A tyrosine in a loop, flanked by a proline and an isoleucine, is the most distinctive residue of this site on a type II toxin-antitoxin system RelE/ParE family toxin from Bacteroidota. The binder is an antibody Fv. All structures are computed, and every effect on binding described here comes from calculation rather than experiment.

Target: MNVYFSATAIRALDKIYLWYKLQRLTKIGKNKRAAIIKKSKLLKDNPYIGQMEEQLEHLNQDHRYLVEGEHKIIYRIENQNVIITDVFDTRQDPEKMKP

Starting design: VH: QVQLVQSGAEVKKPGASVKVSCKASGYTFTDYGISWVRQAPGQGLEWMGVIIDDPNAAYAQKLQGRVTMTTDTSTSTAYMELRSLRSDDTAVYYCARNRNQAMDVWGQGTTVTVSS VL: DIQMTQSPSSLSASVGDRVTITCRASEDIGTFLSWYQQKPGKAPKLLIYAASTLHTGVPSRFSGSGSGTDFTLTISSLQPEDFATYYCQQSHGLTTFGQGTKLEIK

The two are predicted to dock like this:
């Protein structure tokens, strides 16, 4: 399956990088962003590997997640494609998670 | 040369657990998931689950609650643990690399015998 | 989940024969289907993925076709080394295998 990143997911990745850059930890920020992207792309071979995301269950769109470090990679499968919908820091309020 | 090498045969009693290892070589271990497939004597193939890394795994519904898959990236090794063994868990257990939504490289198999 | 039904369960054929094995899915799986060959006492071997793509090193006498729910593995001219059990596998959802087709020498 092809893996696509939503505008929300792209902004979440940029926010992760920027947060580290502002603390003069640019290399760590780049590595964390790259690790999230690499893991997201493994969904092309394993689209149903992610656990069901309970916070988004009410939307009835089969939202799932992978774990990378402190983040959930939130995704759903639509028309035989994987859509990455959010990259969510698990240390923040679960209600901030974007569908 | 891509290779998956599994741990040796096991004989277990009902109620015990078994943990099978699968050591990968010849590729970047973190680039692909590992599936586990078993085959009872004279029977077909049964998919058990797939793991990318901890905790990113999915299991066959029949085995939910009894199976745990883990990895050790530092040794390029995947593990499958099956608990509360029954006689119908007697099978050959295979690991396989997932690529292109298929299992392109297989381990040699590990025979697990569960007998009273 | 998705059930895969192979037909026939077994067949006998002679060297040089054209052999066709079918696989039917309980729901539309697109082209997310693979074929495997297994000889007694050996691990399975990937033949075809994505319904019709020949895996590296697999002889061209093997071919796959189909999409949706109905799929076919064809061996155009059977060789002595092709007597084995064949499995289909879907990867549209959580993986499941067909029950297998045993191909025997006549």
């Amino acid at each position: 399956m092809n893996v696509y990143f939503s505008a929300t997911a792209i902004r979440a990745l940029d926010k992760i990088y920027l947060w580290y850059k502002l603390q003069r930890l640019t290399k760590i920020g780049k590595n964390k962003r790259a690790a999230i992207i690499k893991k997201s792309k493994l969904l092309k071979d394993n689209p149903y590997i992610g656990q069901m995301e309970e916070q988004l269950e009410h939307l009835n769109q089969d939202h799932r997640y992978l774990v990378e470090g402190e983040h959930k990679i939130i995704y759903r499968i639509e028309n035989q494609n994987v859509i990455i919908t959010d990259v969510f820091d698990t240390r923040q309020d679960p209600e901030k998670m974007k569908p | 040369q891509v290779q998956l090498v599994q741990s040796g045969a096991e004989v277990k009693k009902p109620g015990a657990s078994v943990k099978v290892s699968c050591k990968a070589s010849g590729y970047t271990f973190t680039d692909y998931g590992i599936s586990w497939v078993r085959q009872a004597p004279g029977q077909g193939l049964e998919w058990m689950g797939v793991i990318i890394d901890d905790p990113n795994a999915a299991y066959a519904q029949k085995l939910q609650g009894r199976v745990t898959m883990t990895t050790d990236t530092s040794t390029s090794t995947a593990y499958m643990e099956l608990r509360s063994l029954r006689s119908d868990d007697t099978a050959v257990y295979y690991c396989a690399r997932n690529r292109n939504q298929a299992m392109d490289v297989w381990g040699q198999g590990t025979t697990v015998t569960v007998s009273s | 989940d998705i059930q895969m039904t192979q037909s026939p369960s077994s067949l006998s054929a002679s060297v040089g024969d054209r052999v066709t094995i079918t696989c039917r899915a309980s729901e539309d799986i697109g082209t997310f289907l693979s074929w495997y060959q297994q000889k007694p006492g050996k691990a399975p071997k990937l033949l075809i993925y994505a319904a019709s793509t020949l895996h590296t090193g697999v002889p061209s006498r093997f071919s796959g076709s189909g999409s949706g729910t109905d799929f076919t593995l064809t061996i155009s001219s059977l060789q002595p080394e092709d007597f084995a059990t064949y499995y289909c596998q879907q990867s549209h959802g959580l993986t499941t295998f067909g029950q297998g087709t045993k191909l025997e020498i006549k």

Numbering is sequential along each chain. H: and L: mark the heavy and light chains, and unprefixed residues belong to the target. Each design mutates the template, the best design so far, and is compared with it.

## Design 1

H:N56D changes a CDR-H2 residue that rests on L66 and hydrogen-bonds to the V67 backbone. H:R99I is near D45, and L:F32I removes a ring lying against M1 and Q80. Predicted binding is much weaker. The aspartate adds a salt bridge to K39, but L:I32 scarcely reaches M1, and H:Q101 loses its hydrogen bond to M1 and its packing on P47. These losses may outweigh the new ion pair.

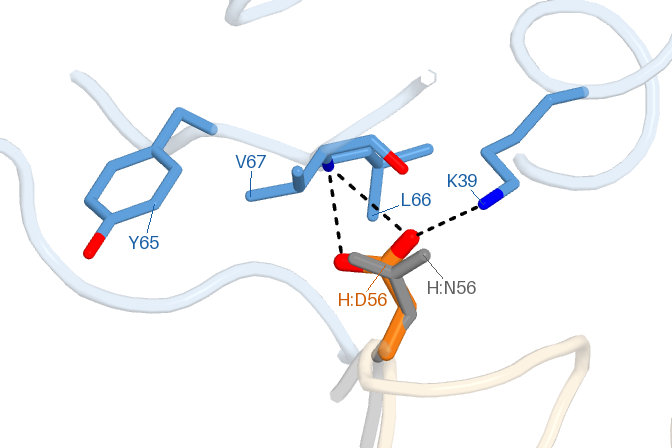
H:N56D beside K39, L66 and V67, with the old side chain gray, the new one orange and target residues blue. The close-ups each come from a single predicted structure, whose polar contacts are dashed; the text counts only contacts that most of the models share.

## Design 2

H:P55K replaces a proline resting on V67, while H:I51K and L:G93A alter residues that graze I49 and Y48, respectively. The combination is computed to be strongly unfavorable, and no reliable pose emerges. Two added lysines may be ill suited to nonpolar surroundings near a lysine-rich target helix.

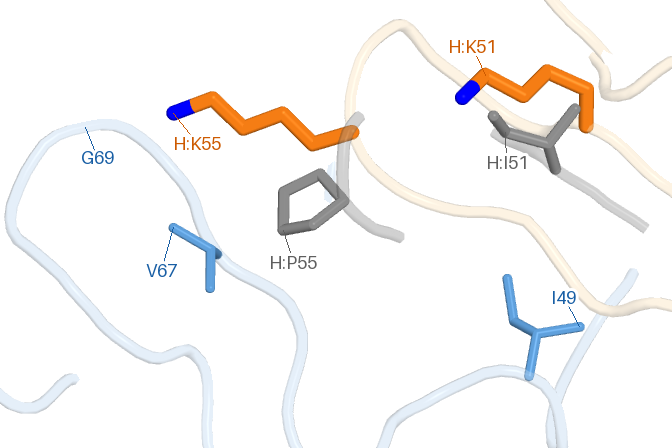
H:P55K and H:I51K with I49, V67 and G69.

## Design 3

H:I52E puts a charge where isoleucine lies against L42, I49 and L66. It comes with H:T30H, at a hydrogen-bond partner of K38, and L:G30Q, near Q80. Predicted binding is far weaker, and the complex cannot be modelled with confidence. Burying a carboxylate in a hydrophobic patch is a plausible cause.

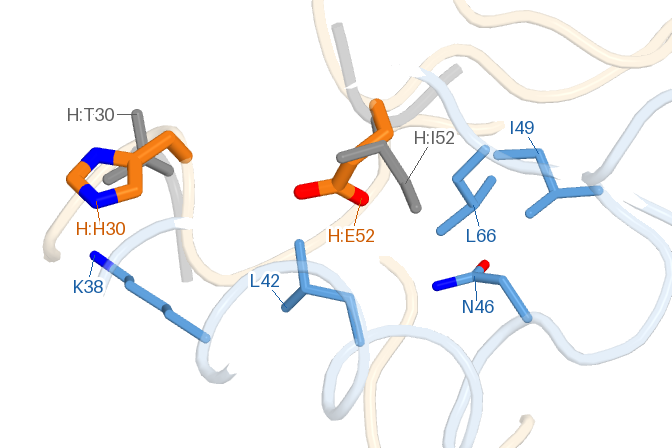
H:I52E and H:T30H, laid onto the template pose, with K38, L42, I49 and L66.

## Design 4

H:I52F places a ring at the same patch, H:N56I replaces the asparagine bonded to the V67 backbone, and L:H92Y lies at the fringe of M1, Y48 and Q80. The set is computed to be highly unfavorable, leaving the binding mode uncertain. Phenylalanine may fit poorly, and an isoleucine side chain cannot hydrogen-bond.

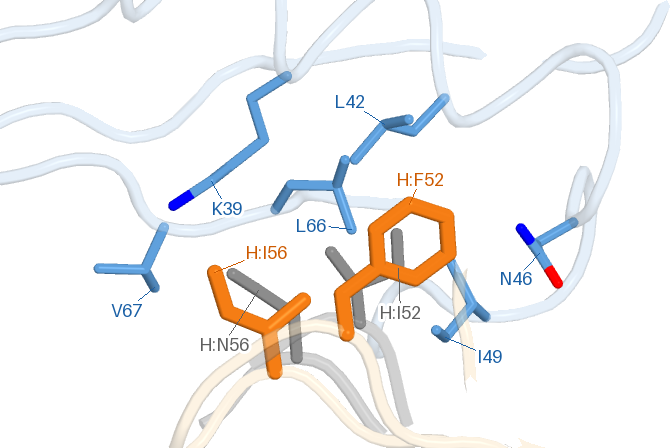
H:N56I and H:I52F, laid onto the template pose, with L42, I49, L66 and V67.

## Design 5

H:G33N adds a side chain near N46, H:N56F changes the contact with L66 and V67, and H:A58S replaces a methyl touching I49. Much weaker binding is predicted, with no trustworthy pose. All three designs that replace H:N56 fare badly, which suggests a role for its amide, although none changes it alone.

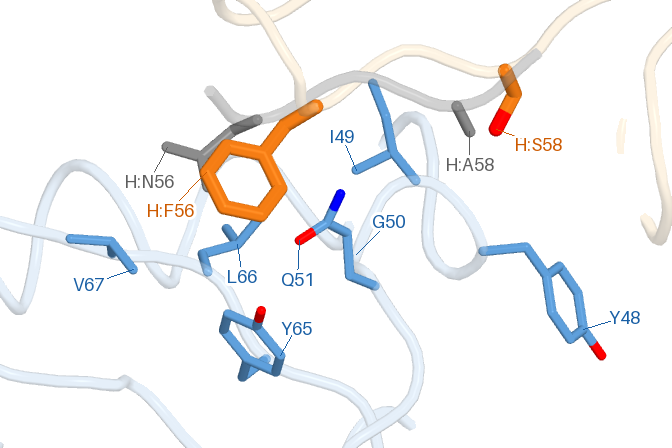
H:N56F and H:A58S with I49, L66 and V67.

## Design 6

H:A58L enlarges the residue on I49, L:L94F changes a leucine lying on Y48, and H:Y32L sits at the edge of L42 and D45. Predicted binding is weaker. H:L58 still meets I49, but L:F94 finds no lasting partner and H:Q101 loses its bond to M1. The added bulk apparently buys no new packing.

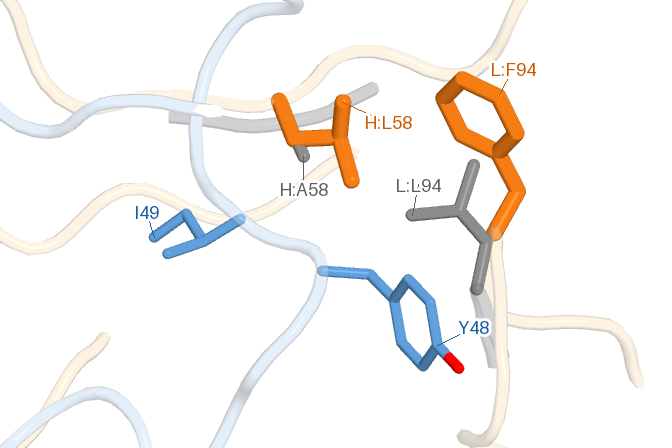
H:A58L and L:L94F with Y48 and I49.

## Design 7

H:A58I again enlarges the alanine on I49, and L:G93L replaces a CDR-L3 glycine that just brushes Y48. The pair is computed to be unfavorable. H:I58 keeps the I49 contact, L:L93 packs against Y48, and the H:A57 backbone bonds to Q51. These gains do not explain the result; losing glycine may strain the loop.

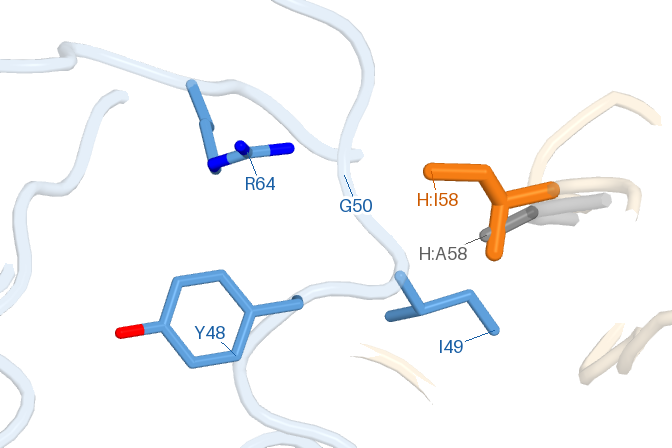
H:A58I with Y48, I49 and G50.

## Design 8

H:P55V replaces the proline on V67. H:Q101F changes a CDR-H3 glutamine that hydrogen-bonds to the M1 backbone and lies against D45 and P47. Predicted binding becomes far weaker, and no dependable pose is found. Either the rigidity of proline or the polar tip of glutamine may be missed.

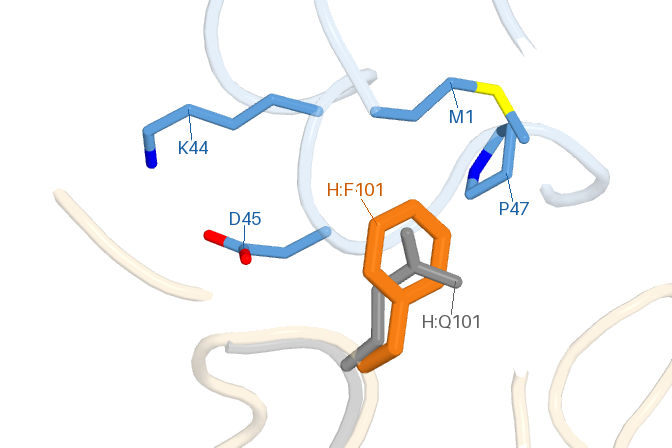
H:Q101F with M1, K44, D45 and P47.

## Design 9

H:A57T and H:A58N replace alanines that respectively graze and rest on I49, while L:H92K changes the histidine bordering M1, Y48 and Q80. The combination is computed to be favorable and becomes the template. H:N58 keeps the I49 contact and bonds to the Y48 backbone, the H:T57 backbone bonds to Q51, and L:K92 packs against Y48. Hydrogen bonds to N46 and M1 are lost elsewhere. An amide may suit exposed loop backbone better than the earlier aliphatic side chains, though the three mutations share the credit.

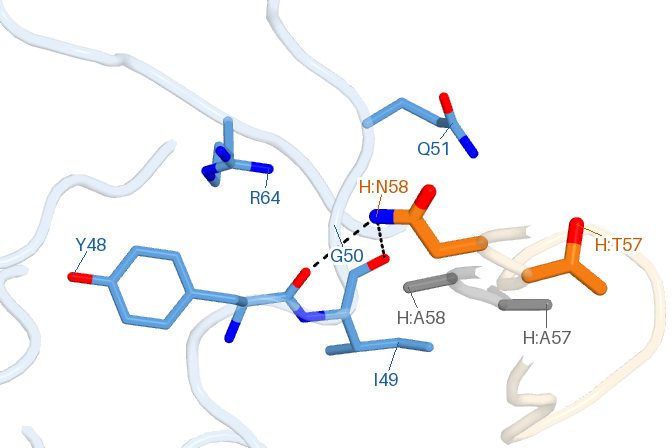
H:A58N and H:A57T with Y48, I49 and Q51.

## Design 10

H:T57L changes the residue bonded to Q51, and L:L94W replaces a leucine now only skimming Y48. Predicted binding is essentially unchanged, so the template stays. The Q51 bond survives, as expected of a main-chain interaction, and the tryptophan makes no persistent contact.

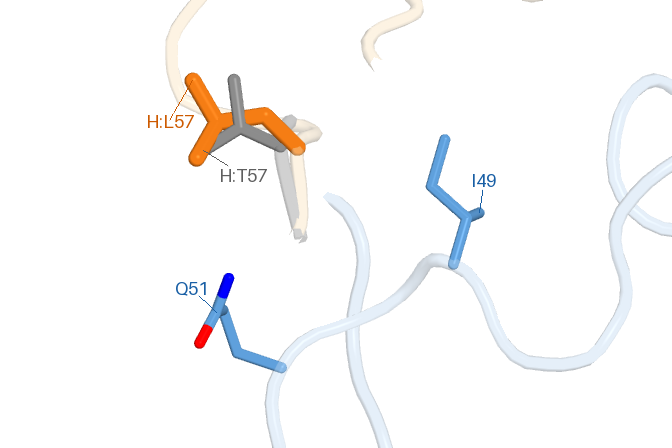
H:T57L with I49 and Q51.

## Design 11

H:I52T shrinks the side chain on L42 and I49, H:D53Y removes the salt-bridge partner of K39, and L:G30E adds a charge near Q80. This set is computed to be strongly unfavorable and cannot be placed reliably on the target. CDR-H2 probably loses hydrophobic and electrostatic support together.

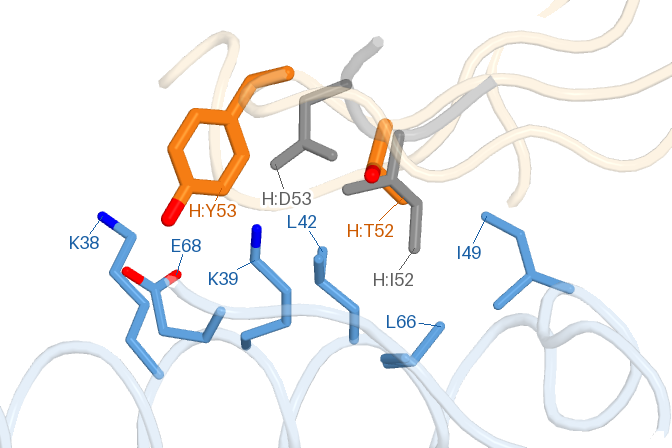
H:I52T and H:D53Y with K39, L42 and I49.

## Design 12

H:I52L moves the branch point of the side chain on L42 and I49, and L:L94N replaces the leucine skimming Y48. Predicted binding is stronger, and both mutations enter the template. H:L52 reaches K39 as well as L42 and I49, L:N94 hydrogen-bonds to R64, and H:W47 and H:V50 settle against Y48. Leucine may fit the patch better while remaining aliphatic, but its effect is not isolated.

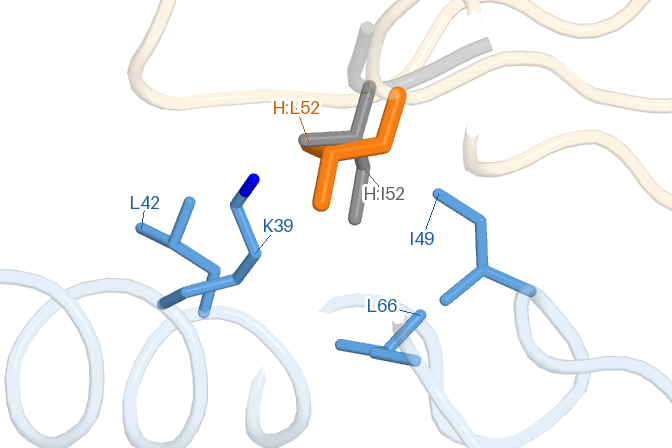
H:I52L with K39, L42, I49 and L66.

## Design 13

H:L52I and H:N58A restore two starting residues, replacing the leucine on K39, L42 and I49 and the asparagine that bonds to Y48 and touches G50. The reversion is computed to be unfavorable. H:I52 no longer reaches K39, H:A58 only rests on I49, and H:W47 and H:V50 leave Y48. Renewed bonds to K38 do not compensate, suggesting that at least one of the replaced residues matters.

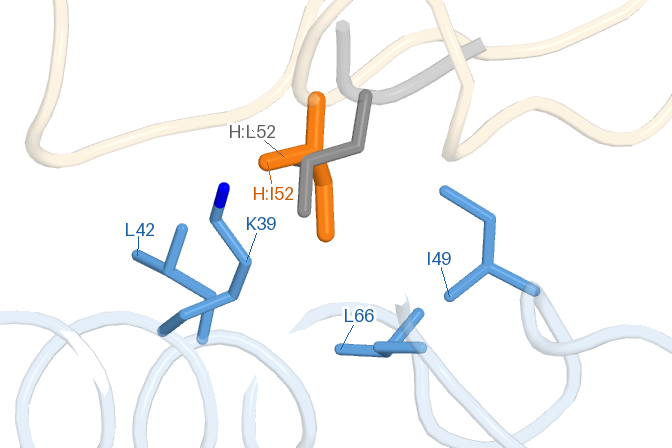
H:L52I with K39, L42, I49 and L66.

## Design 14

L:G93D replaces the glycine near Y48 and R64, H:N100W changes a residue whose backbone bonds to D45, and H:I51F lies at the margin of I49. Far weaker binding is predicted. L:D93 forms a salt bridge with R64, but L:N94 loses its bond there, L:T95 leaves Y48, and L:T31 loses a bond to Q80. The aspartate may compete with its neighbor and disturb the light chain's fit.

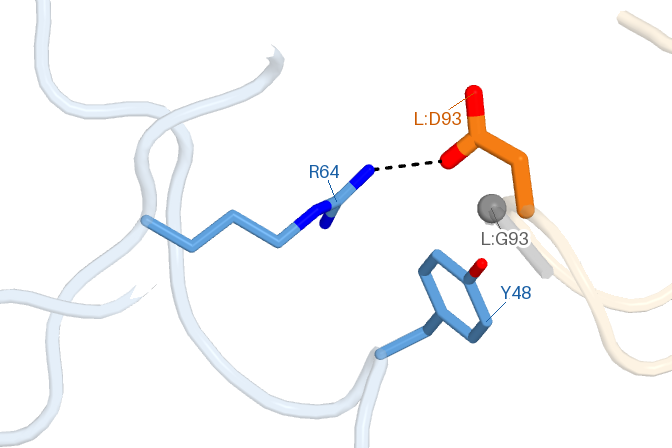
L:G93D with Y48 and R64.

## Design 15

H:N100M again changes the residue bonded to D45, and L:S91V replaces a serine lying against Y48. The pair is computed to be roughly neutral and is not kept. Both contacts persist, although H:Q101 slips off P47. Neither contact appears to need the original polar side chain.

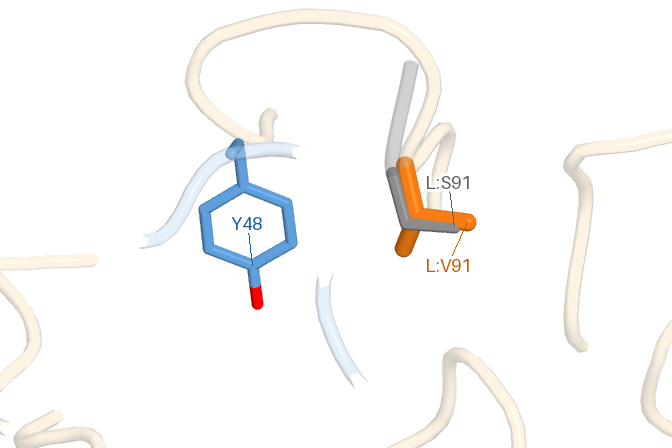
L:S91V with Y48.

## Design 16

H:L52I revisits the leucine on K39, L42 and I49. H:Q101L replaces a glutamine that now packs against M1 and P47 and bonds to the backbones of K44 and D45. Predicted binding is much weaker. H:L101 keeps the D45 bond and P47 contact but loses K44 and M1, while H:I52 again misses K39 and several heavy-chain contacts with Y48 disappear. The drop exceeds that in design 13, which shares H:L52I, hinting that the glutamine amide matters.

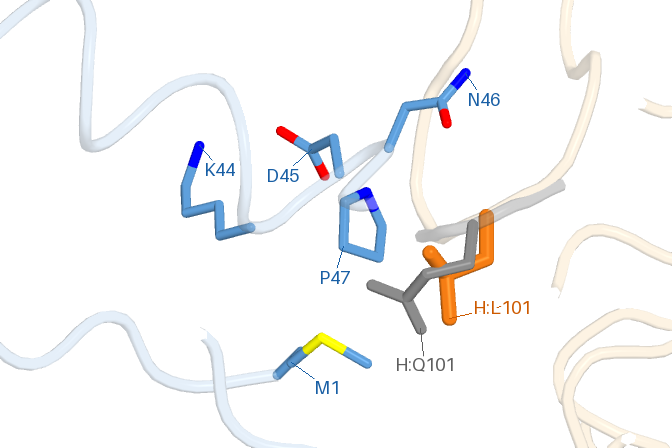
H:Q101L with M1, K44, D45 and P47.

## Design 17

Three aromatic residues enter: H:N58W at the contact with Y48 and G50, H:Q101Y at the contact with M1, K44, D45 and P47, and L:G93Y near Y48 and R64. The result is computed to be highly unfavorable, and the pose shifts. H:W58 spreads over I49, G50 and Q51, H:Y101 lies on M1 and P47, and L:Y93 reaches M52. The hydrogen bonds from both heavy-chain positions vanish, and the new packing seems a poor substitute.

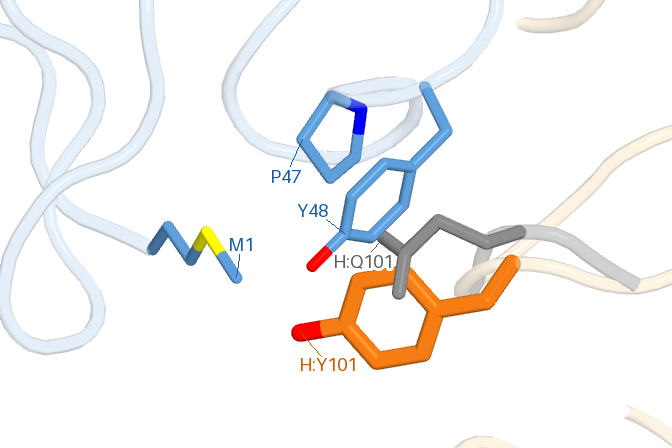
H:Q101Y with M1, P47 and Y48, the template laid onto the new pose.

## Design 18

H:T57R changes the residue whose backbone bonds to Q51, and L:N94S shortens the partner of R64. Predicted binding is about the same, and the template is retained. The Q51 bond persists, L:S94 has no stable contact, and L:K92 engages Y48 as H:W47 and H:V50 withdraw. The R64 bond thus looks dispensable, or its loss is offset.

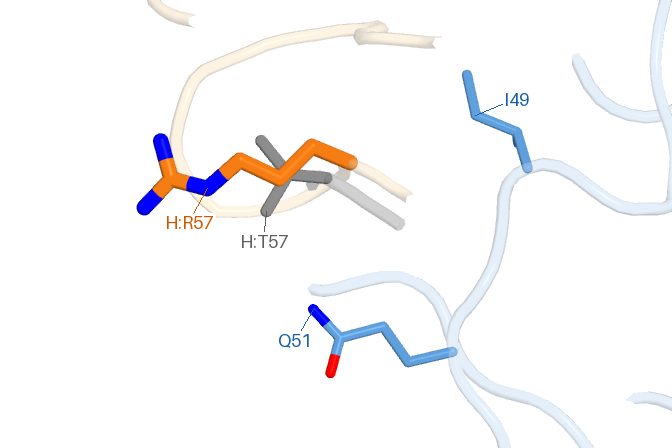
H:T57R with I49 and Q51.

## The best design and what the site favors

Design 12 is the best overall, with a confidently modelled interface and stronger predicted binding than the start. It carries H:I52L, H:A57T, H:A58N, L:H92K and L:L94N.

Final design: VH: QVQLVQSGAEVKKPGASVKVSCKASGYTFTDYGISWVRQAPGQGLEWMGVILDDPNTNYAQKLQGRVTMTTDTSTSTAYMELRSLRSDDTAVYYCARNRNQAMDVWGQGTTVTVSS VL: DIQMTQSPSSLSASVGDRVTITCRASEDIGTFLSWYQQKPGKAPKLLIYAASTLHTGVPSRFSGSGSGTDFTLTISSLQPEDFATYYCQQSKGNTTFGQGTKLEIK

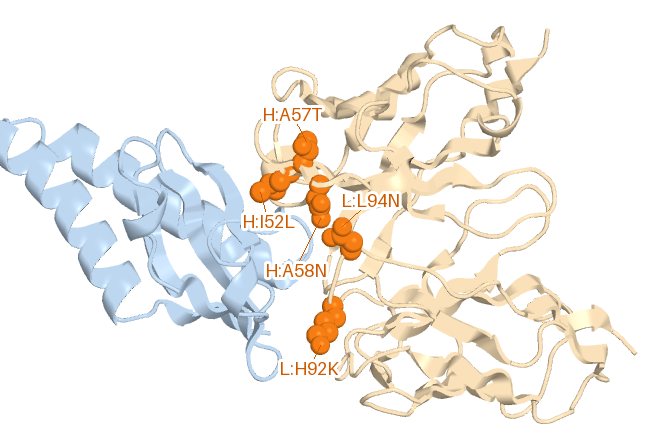
The whole final complex, with the target pale blue, the binder pale orange and side chains that differ from the start as orange spheres.

The predictions favor a binder that surrounds Y48 with both chains and covers L42 and I49 with a medium aliphatic side chain, best represented by H:L52. Around this core they favor amides that hydrogen-bond to target backbone: H:N56 to V67, H:N58 to Y48 and H:Q101 to K44. H:D53 supplies a negative charge for K39, H:P55 covers V67, and the L:F32 ring lies over M1, I77 and Q80. H:T57 and H:N100 bind through their own backbones and, like L:N94, tolerate some substitution.

Because the mutations always come in groups, these assignments remain inferences. The predictions disfavor charged, small polar or aromatic replacements for H:L52, hydrophobic replacements for the three backbone-binding amides, and any of the side chains tried in place of L:G93. They also give no support to adding a salt bridge at the expense of established contacts.